User: What surface of the target does this minibinder cover? The target is the beta-barrel assembly-enhancing protease from Burkholderia cepacia.

Target sequence: MLQEALREQYSWVNTPAARFPETDFVCHPLDLPPPSAEAAEWFDLALSKSRGQEQEMAYVEAATRGHWRAAARLASAALDDEDWEAAQPVIAWLLKHQIPSGYAKLAELLAATSAYDGAPVAESTQSMVTSLRWRAAQLGDPVALAEMSRHFARQGRTELAADLLACAQRQNPDIR

Starting binder, 64 residues: SRREDENSPEALAALTQFFILLKKGGAENIDAAIALARETIRRYPDSPQAQEIARVLPRVLAKR

Modelled complex:
Amino acid sequence: MLQEALREQYSWVNTPAARFPETDFVCHPLDLPPPSAEAAEWFDLALSKSRGQEQEMAYVEAATRGHWRAAARLASAALDDEDWEAAQPVIAWLLKHQIPSGYAKLAELLAATSAYDGAPVAESTQSMVTSLRWRAAQLGDPVALAEMSRHFARQGRTELAADLLACAQRQNPDIR
Amino acid sequence: SRREDENSPEALAALTQFFILLKKGGAENIDAAIALARETIRRYPDSPQAQEIARVLPRVLAKR
Repeated sequence: MLQEALREQYSWVNTPAARFPETDFVCHPLDLPPPSAEAAEWFDLALSKSRGQEQEMAYVEAATRGHWRAAARLASAALDDEDWEAAQPVIAWLLKHQIPSGYAKLAELLAATSAYDGAPVAESTQSMVTSLRWRAAQLGDPVALAEMSRHFARQGRTELAADLLACAQRQNPDIR
Repeated sequence: SRREDENSPEALAALTQFFILLKKGGAENIDAAIALARETIRRYPDSPQAQEIARVLPRVLAKR
């Protein structure tokens, strides 16, 4: 499942770790087809519900109709609940359909699972997590863009951080 | 990839699955994690992912 999805995306996953940015950043906002009207109605229904089974079922109805934002929210909910079995197939679906947020959710999954038995997360694993987030940002994922903006701001790279945040905010003005 | 500083898609997938199996726990999942770990180390010994698995594996074996 996840192995198969990653194998199909070999050229993307094989980005050298810890090398970024290698060129000037160019904002490539997401250019994905809009959801069908039916999928959007299910997504709007989910947004109207508080967190729970009704909201989850509405996100599932949207996602099965191709609504990638619904799928991303299902992955996030599963990760928040530490339900790795539920998260994995949704992340695999995102990656298989070349949805940039799939890389960001894989980064979250790896980060959440890699601190085994109280041991510190290895620097190499932290670098892999950052590279996955950067890949999602390069492909236009607005949450990943905001996360990478904060990452580069901490390094003193304020112009790059501002460009990344602006790219995220073009897509979702509420992102900070 | 065969370059030292590049991620292998197979090794990255194996690392992720290894951690998922460890988090699930139970004798069957732990045995599967150990088997996956040994195969990954054998096939991709220079990958950062296999090196991370090799770092963790002794702790898993000690708790089995």

Model: It covers a largely helical surface, with the target's Leu109, Leu110, Thr113 and Met128 in the middle, Trp84 and Glu85 to one side, and a loop bearing Tyr116 and Asp117. The binder's first helix makes most of the contacts, also touching the target's N-terminal segment, and its third helix reaches that loop. All structures and binding outcomes here are computed, and none is measured.

User: Could serine in place of the binder's Asp5 cost it some of its grip?

Model: No, the predicted grip tightens. Asp5, in the binder's opening loop, has no lasting contact, and serine only grazes the target's Asn14. Farther off, binder Glu52 gains a hydrogen bond to target Ser124. Shedding a charge may help, though the contacts offer little explanation. This variant becomes the incumbent, the best design so far and the base for further replacements.

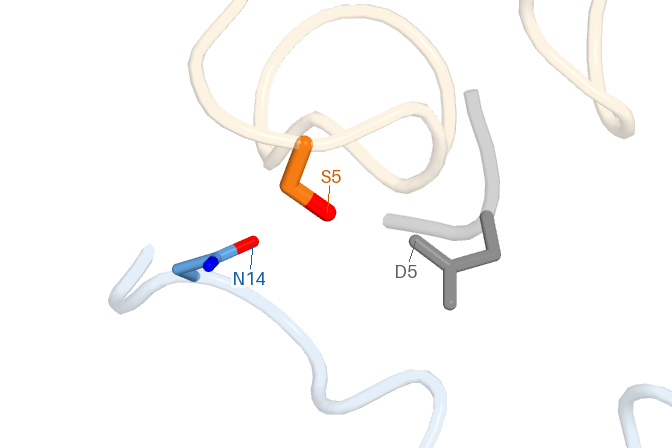
Serine in place of Asp5 near target Asn14, the old binder laid onto the new pose, with the old side chain gray, the new one orange and target residues blue. Dashes in these pictures mark polar contacts in a single prediction; the text counts only contacts that most of the models share.

User: Imagine the incumbent with leucine in place of Ser8. How would its affinity compare?

Model: Predicted affinity is lower. Neither side chain at this loop position settles against the target, so the leucine may just be exposed grease. Serine stays.

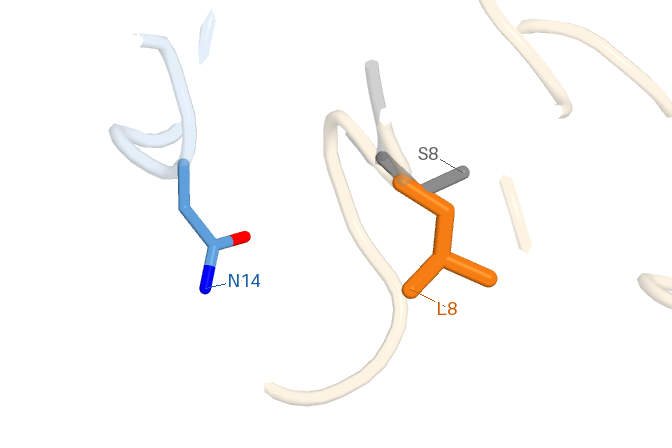
Leucine in place of Ser8, with target Asn14.

User: Is a variant with proline in place of Ser8, tyrosine in place of Arg55 and arginine in place of Lys63 an improvement or a regression?

Model: A predicted regression, with no reliable placement on the target. In the incumbent, Ser8 is free, while in the third helix Arg55 rests on target Ala122 and Lys63 forms a salt bridge with target Asp117. No single replacement can be blamed.

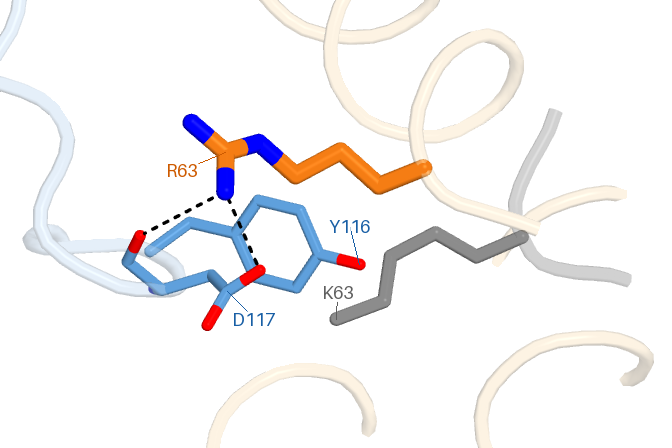
Arginine in place of Lys63, with target Tyr116 and Asp117.

User: Would isoleucine in place of Thr16 bind less well?

Model: No, about as well in the prediction. Thr16, in the first helix, lies against target Leu109, and isoleucine reaches Leu110 too. But binder Phe19 trades target Leu110 for Tyr116, and hydrogen bonds to target Gln88 and Ser124 disappear. Gains and losses may cancel, and the incumbent stands.

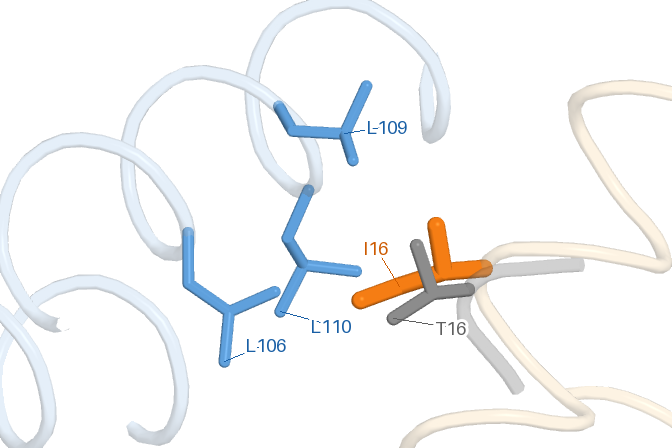
Isoleucine in place of Thr16, with target Leu106, Leu109 and Leu110.

User: Say whether methionine in place of Phe19 hurts or helps.

Model: It hurts predicted binding. The ring, on the first helix, covers target Leu110, Thr113 and Ser114, while the methionine variant has no dependable pose. This arrangement may rely on the broad, rigid ring, which stays.

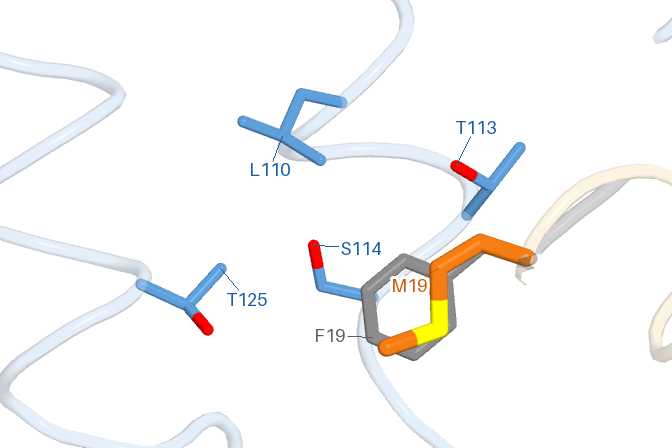
Methionine in place of Phe19, with target Leu110, Thr113, Ser114 and Thr125.

User: With leucine in place of Ser8, isoleucine in place of Glu10 and isoleucine in place of Thr16, is the binder stronger or weaker?

Model: Much stronger, by prediction, and the pose shifts. Leu8, where serine was unengaged, nestles against target Trp12, Leu95, Tyr103 and Leu106, and its backbone hydrogen-bonds to that of target Asn14 and Thr15. Ile10, replacing an idle glutamate in the first helix, meets target Gln3, Leu6, Arg7 and Val13. Ile16 extends from target Leu109 to Tyr10, Trp12 and Leu110. Binder Glu6 also gains a backbone bond to target Ala17.

Neither Leu8 nor Ile16 helps alone, and Ile10 is never tested alone, so the credit belongs to the set. Together they seem to bury nonpolar surface and fasten the opening loop. This is the new incumbent.

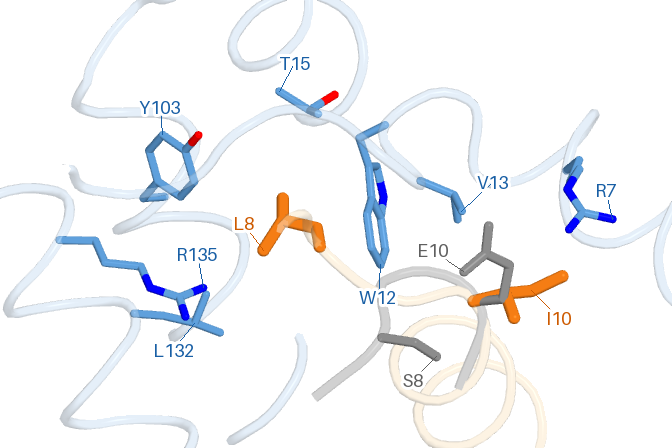
Leucine in place of Ser8 and isoleucine in place of Glu10, the old binder laid onto the new pose, with target Arg7, Trp12, Val13, Thr15 and Tyr103.

User: Could methionine in place of Gln17 loosen the grip?

Model: Yes, the modelled grip loosens greatly. From the first helix, Gln17 lies against target Leu6 and Tyr10 and hydrogen-bonds to Gln9 and Tyr10. Methionine lacks the amide for this and merely brushes target Gln88. The pose moves, and the opening loop loses its backbone bonds to target Asn14 and Ala17.

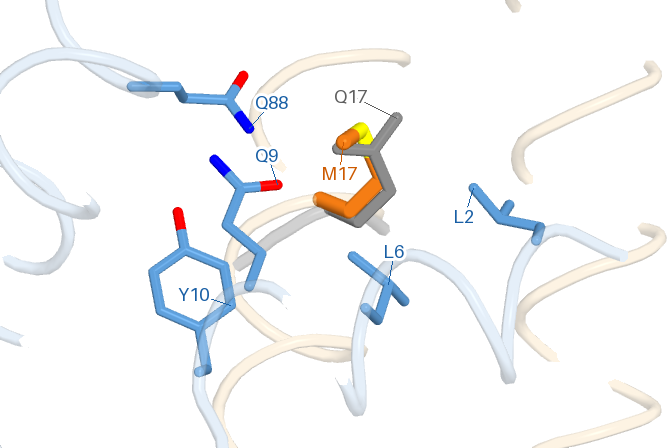
Methionine in place of Gln17, with target Leu6, Gln9, Tyr10 and Gln88.

User: Imagine tyrosine in place of Gln17 instead. How would affinity compare with the incumbent's?

Model: It is predicted to be far lower. Tyrosine too only skims target Gln88, the binder shifts, and the same loop bonds go. A hydroxyl on a bulky ring apparently cannot stand in for the amide, so glutamine stays.

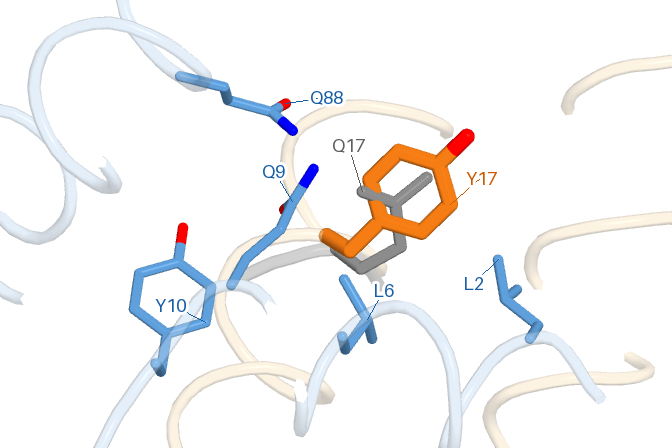
Tyrosine in place of Gln17, with target Leu6, Gln9, Tyr10 and Gln88.

User: Is aspartate in place of Lys23 an improvement or a regression?

Model: A large predicted regression. Lys23, late in the first helix, stretches along target Trp84 and Thr113 to bond with the backbone of Ala115. Aspartate makes only a hydrogen bond to Trp84, the pose changes, and the opening loop loses contacts. It is probably too short, and cannot donate to a backbone carbonyl.

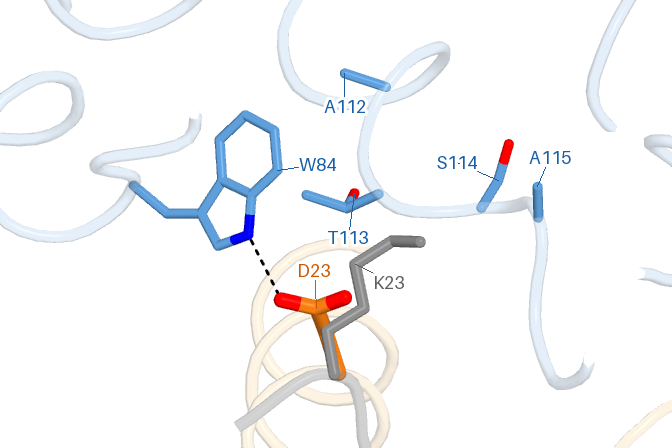
Aspartate in place of Lys23, with target Trp84, Thr113 and Ala115.

User: Would histidine in place of Ile20, methionine in place of Leu22 and phenylalanine in place of Gln49 bind less well?

Model: Yes, far less well in the model, which finds no convincing pose. In the incumbent, Ile20 sits on target Trp84 and Thr113, Leu22 on Tyr116, and the third helix's Gln49 on Met128. A polar histidine may suit the tryptophan poorly, but the effects cannot be separated.

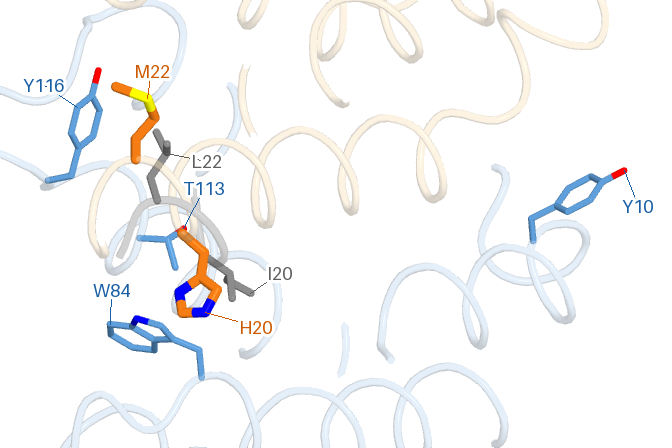
Histidine in place of Ile20 and methionine in place of Leu22, with target Trp84, Thr113 and Tyr116.

User: Say whether asparagine in place of Pro9, alanine in place of Gln17 and glutamine in place of Lys23 hurt or help.

Model: Together they hurt predicted binding. Loop position 9 only grazes the target either way. Ala17 still touches target Tyr10 but gives up the hydrogen bonds. Gln23 keeps the packing on target Trp84 and Thr113, and bonds to Trp84 and the backbone of Ala112 and Thr113. Binder Leu8 loses target Asn14 and Tyr103. The missing amide at 17 is a plausible cause, though it is not isolated.

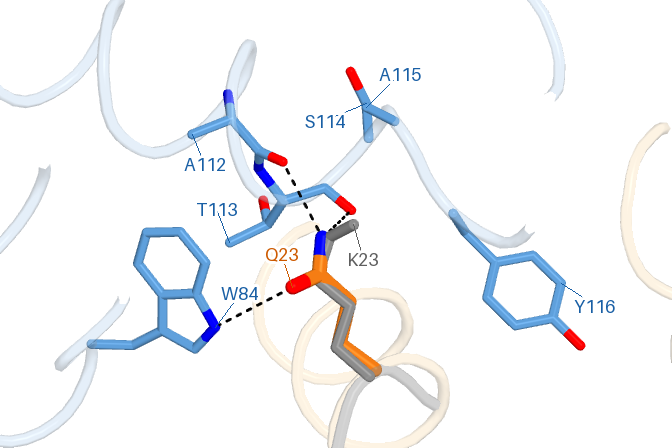
Glutamine in place of Lys23, with target Trp84, Ala112, Thr113 and Ala115.

User: Is a variant with alanine in place of Glu6, leucine in place of Ile20 and arginine in place of Glu52 stronger or weaker?

Model: It is expected to be much weaker, and its pose is uncertain. The incumbent's Glu6 binds target Ala17 through its backbone, Ile20 packs against Trp84 and Thr113, and Glu52 skims Ala122, Ser124 and Thr125. Altered shape at 20 or reversed charge at 52 could matter, but the contacts do not settle it.

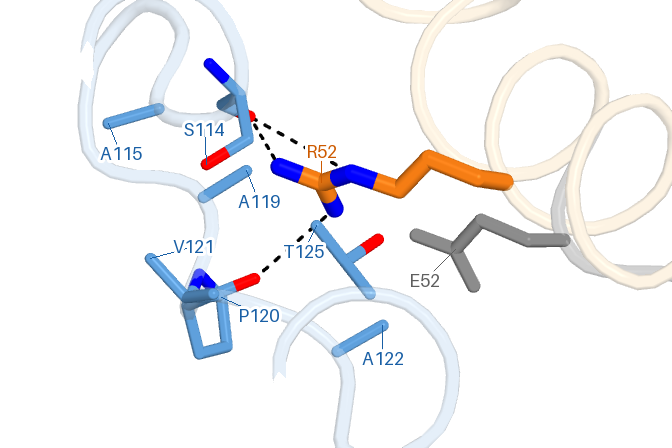
Arginine in place of Glu52, with target Pro120, Ala122 and Thr125.

User: Could phenylalanine in place of Leu12 cost some grip?

Model: Yes, the computed grip loosens sharply. Leu12, early in the first helix, rests on target Trp12, whereas phenylalanine lies against Leu110 and Leu132. The pose shifts, binder Leu8 leaves target Trp12, and the backbone bonds to target Asn14 and Ala17 break. The ring seems too bulky for the incumbent's fit.

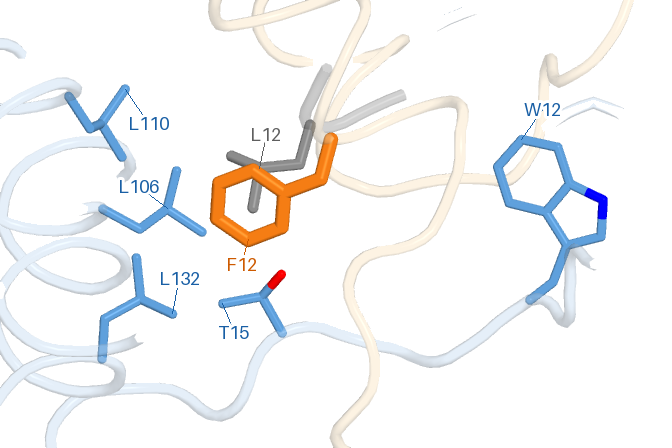
Phenylalanine in place of Leu12, with target Trp12, Leu110 and Leu132.

User: Imagine only methionine in place of Glu6. How would affinity compare?

Model: Predicted affinity is roughly unchanged. Both residues make the same backbone bond to target Ala17, which presumably explains the tolerance. Binder Leu15 loses touch with target Leu110 at no evident cost. The incumbent keeps glutamate.

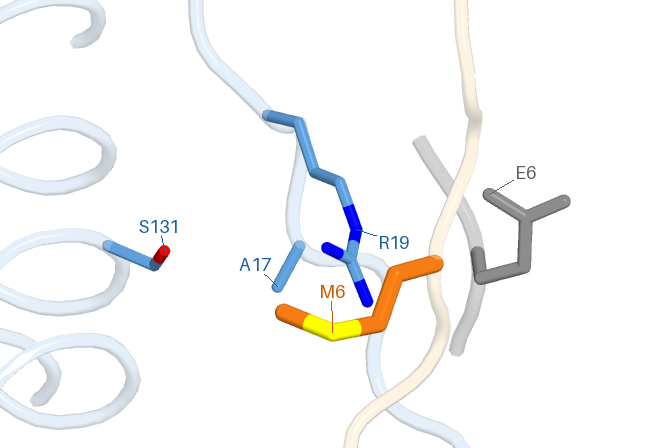
Methionine in place of Glu6, with target Ala17, Arg19 and Ser131.

User: Is valine in place of Leu22 an improvement or a regression?

Model: A regression in the prediction. Both pack against target Tyr116 from the first helix, but with valine the pose shifts and the opening loop loses its hold on target Trp12, Asn14 and Ala17. The shorter side chain may pull the helix out of position.

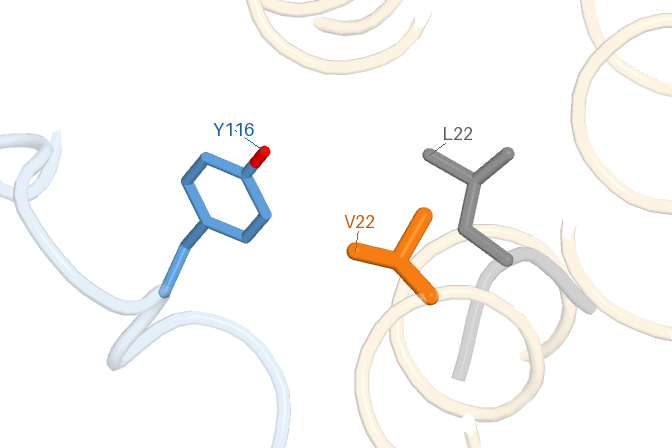
Valine in place of Leu22, with target Tyr116.

User: Would methionine in place of Phe19 bind less well than the present incumbent?

Model: No, it is predicted to bind better. Phenylalanine here touches target Thr113 and Ser114, and methionine only Thr113. Elsewhere, binder Leu12 gains target Met128, Lys24 gains Glu85, and Arg55 bonds to the backbone of Pro120, although Leu8 and Leu15 shed some packing.

The same replacement scores worse before the pose shifts, when the ring also covers target Leu110. With the opening loop fastened, a flexible side chain may let the rest settle. This variant becomes the incumbent.

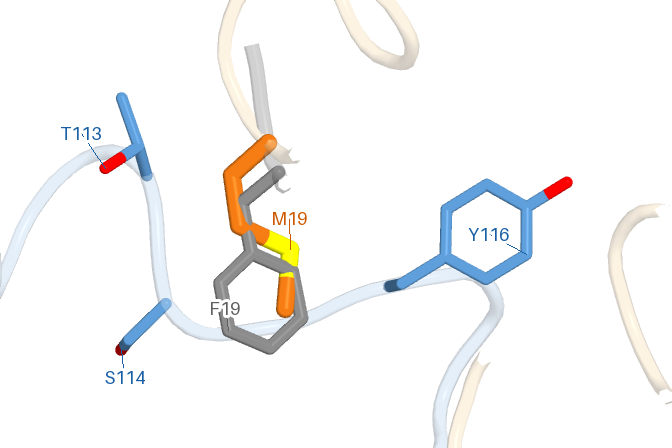
Methionine in place of Phe19, with target Thr113, Ser114 and Tyr116.

User: Say whether glycine in place of Ala14 hurts or helps.

Model: It hurts, according to the model. Either residue hardly reaches target Leu6, yet with glycine, binder Leu8 loses its backbone bonds to target Asn14 and Thr15, despite packing gains elsewhere. Glycine may make the first helix less stable and so unsettle the adjoining loop.

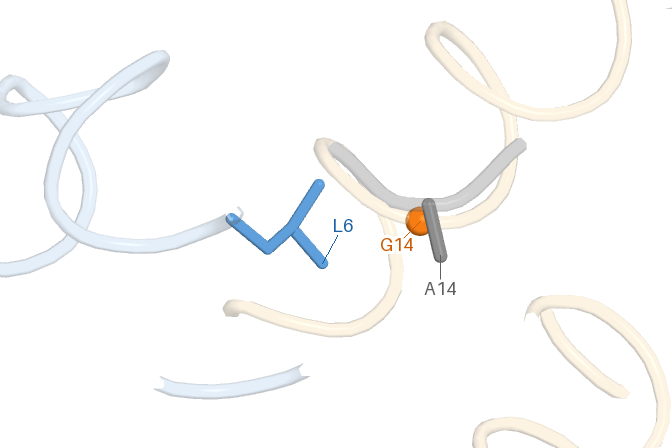
Glycine in place of Ala14, with target Leu6.

User: Does arginine in place of Leu8 make a stronger binder or a weaker one?

Model: A weaker one, as predicted. Leucine packs against target Trp12, Ala17 and Tyr103 and makes backbone bonds to Asn14 and Thr15, while arginine holds no lasting contact. That nonpolar niche probably disfavors a charge.

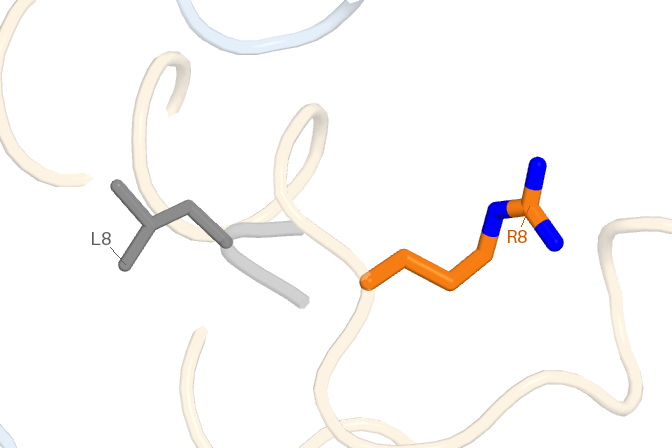
Arginine in place of Leu8, the old binder laid onto the new pose, with no target residue near enough to draw.

User: Could phenylalanine in place of Lys23, phenylalanine in place of Glu39 and histidine in place of Lys63 cost some grip?

Model: Yes, the predicted grip loosens greatly, and no trustworthy pose emerges. The incumbent's Lys23 bonds to the backbone of target Ala115, Glu39 in the second helix touches target Leu2, and Lys63 pairs with target Asp117. Losing both lysines' polar interactions could explain it, though the blame cannot be divided.

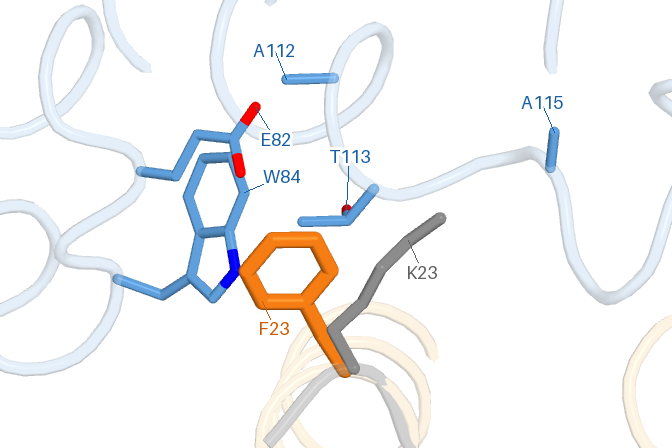
Phenylalanine in place of Lys23, the variant laid onto the earlier design's pose, with target Trp84, Thr113 and Ala115.

User: Which design comes out best?

Model: The incumbent carrying Ser5, Leu8, Ile10, Ile16 and Met19. It is predicted to bind far better than the start, with a confidently modelled interface.

Final sequence: SRRESENLPIALAALIQFMILLKKGGAENIDAAIALARETIRRYPDSPQAQEIARVLPRVLAKR

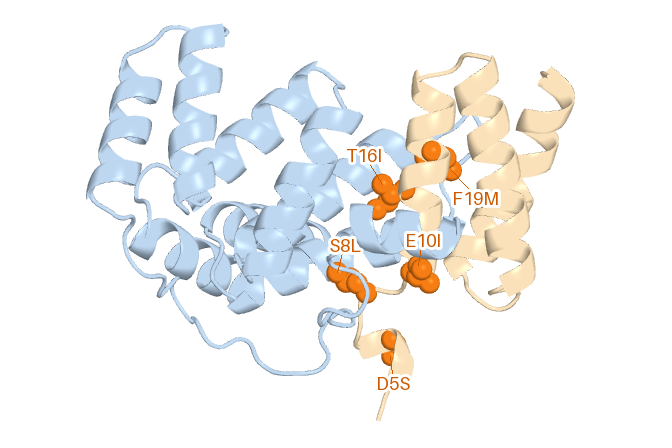
The whole final complex, target pale blue and binder pale orange, with side chains that differ from the start as orange spheres.

User: What does this target want from a binder?

Model: The predictions favor aliphatic side chains at binder positions 8, 10 and 16, introduced together, around the target's Leu6, Tyr10, Trp12 and Tyr103. They also favor an opening loop that pairs its backbone with target Asn14, Thr15 and Ala17, bonds that several weaker variants lose even when the replacement is distant.

Along the binder's first helix, they favor leucine at 12, alanine at 14, glutamine at 17 for its hydrogen bonds, leucine at 22 against target Tyr116, and a long hydrogen-bond donor at 23, lysine being the best seen. Methionine suits 19 only in the later pose. Binder Ile20 on target Trp84 and the salt bridges from binder Lys24 and Lys63 to target Glu85 and Asp117 complete the interface, though none is tested alone.

The predictions argue against arginine at 8, a ring at 12, glycine at 14, losing the amide at 17, valine at 22 and aspartate at 23.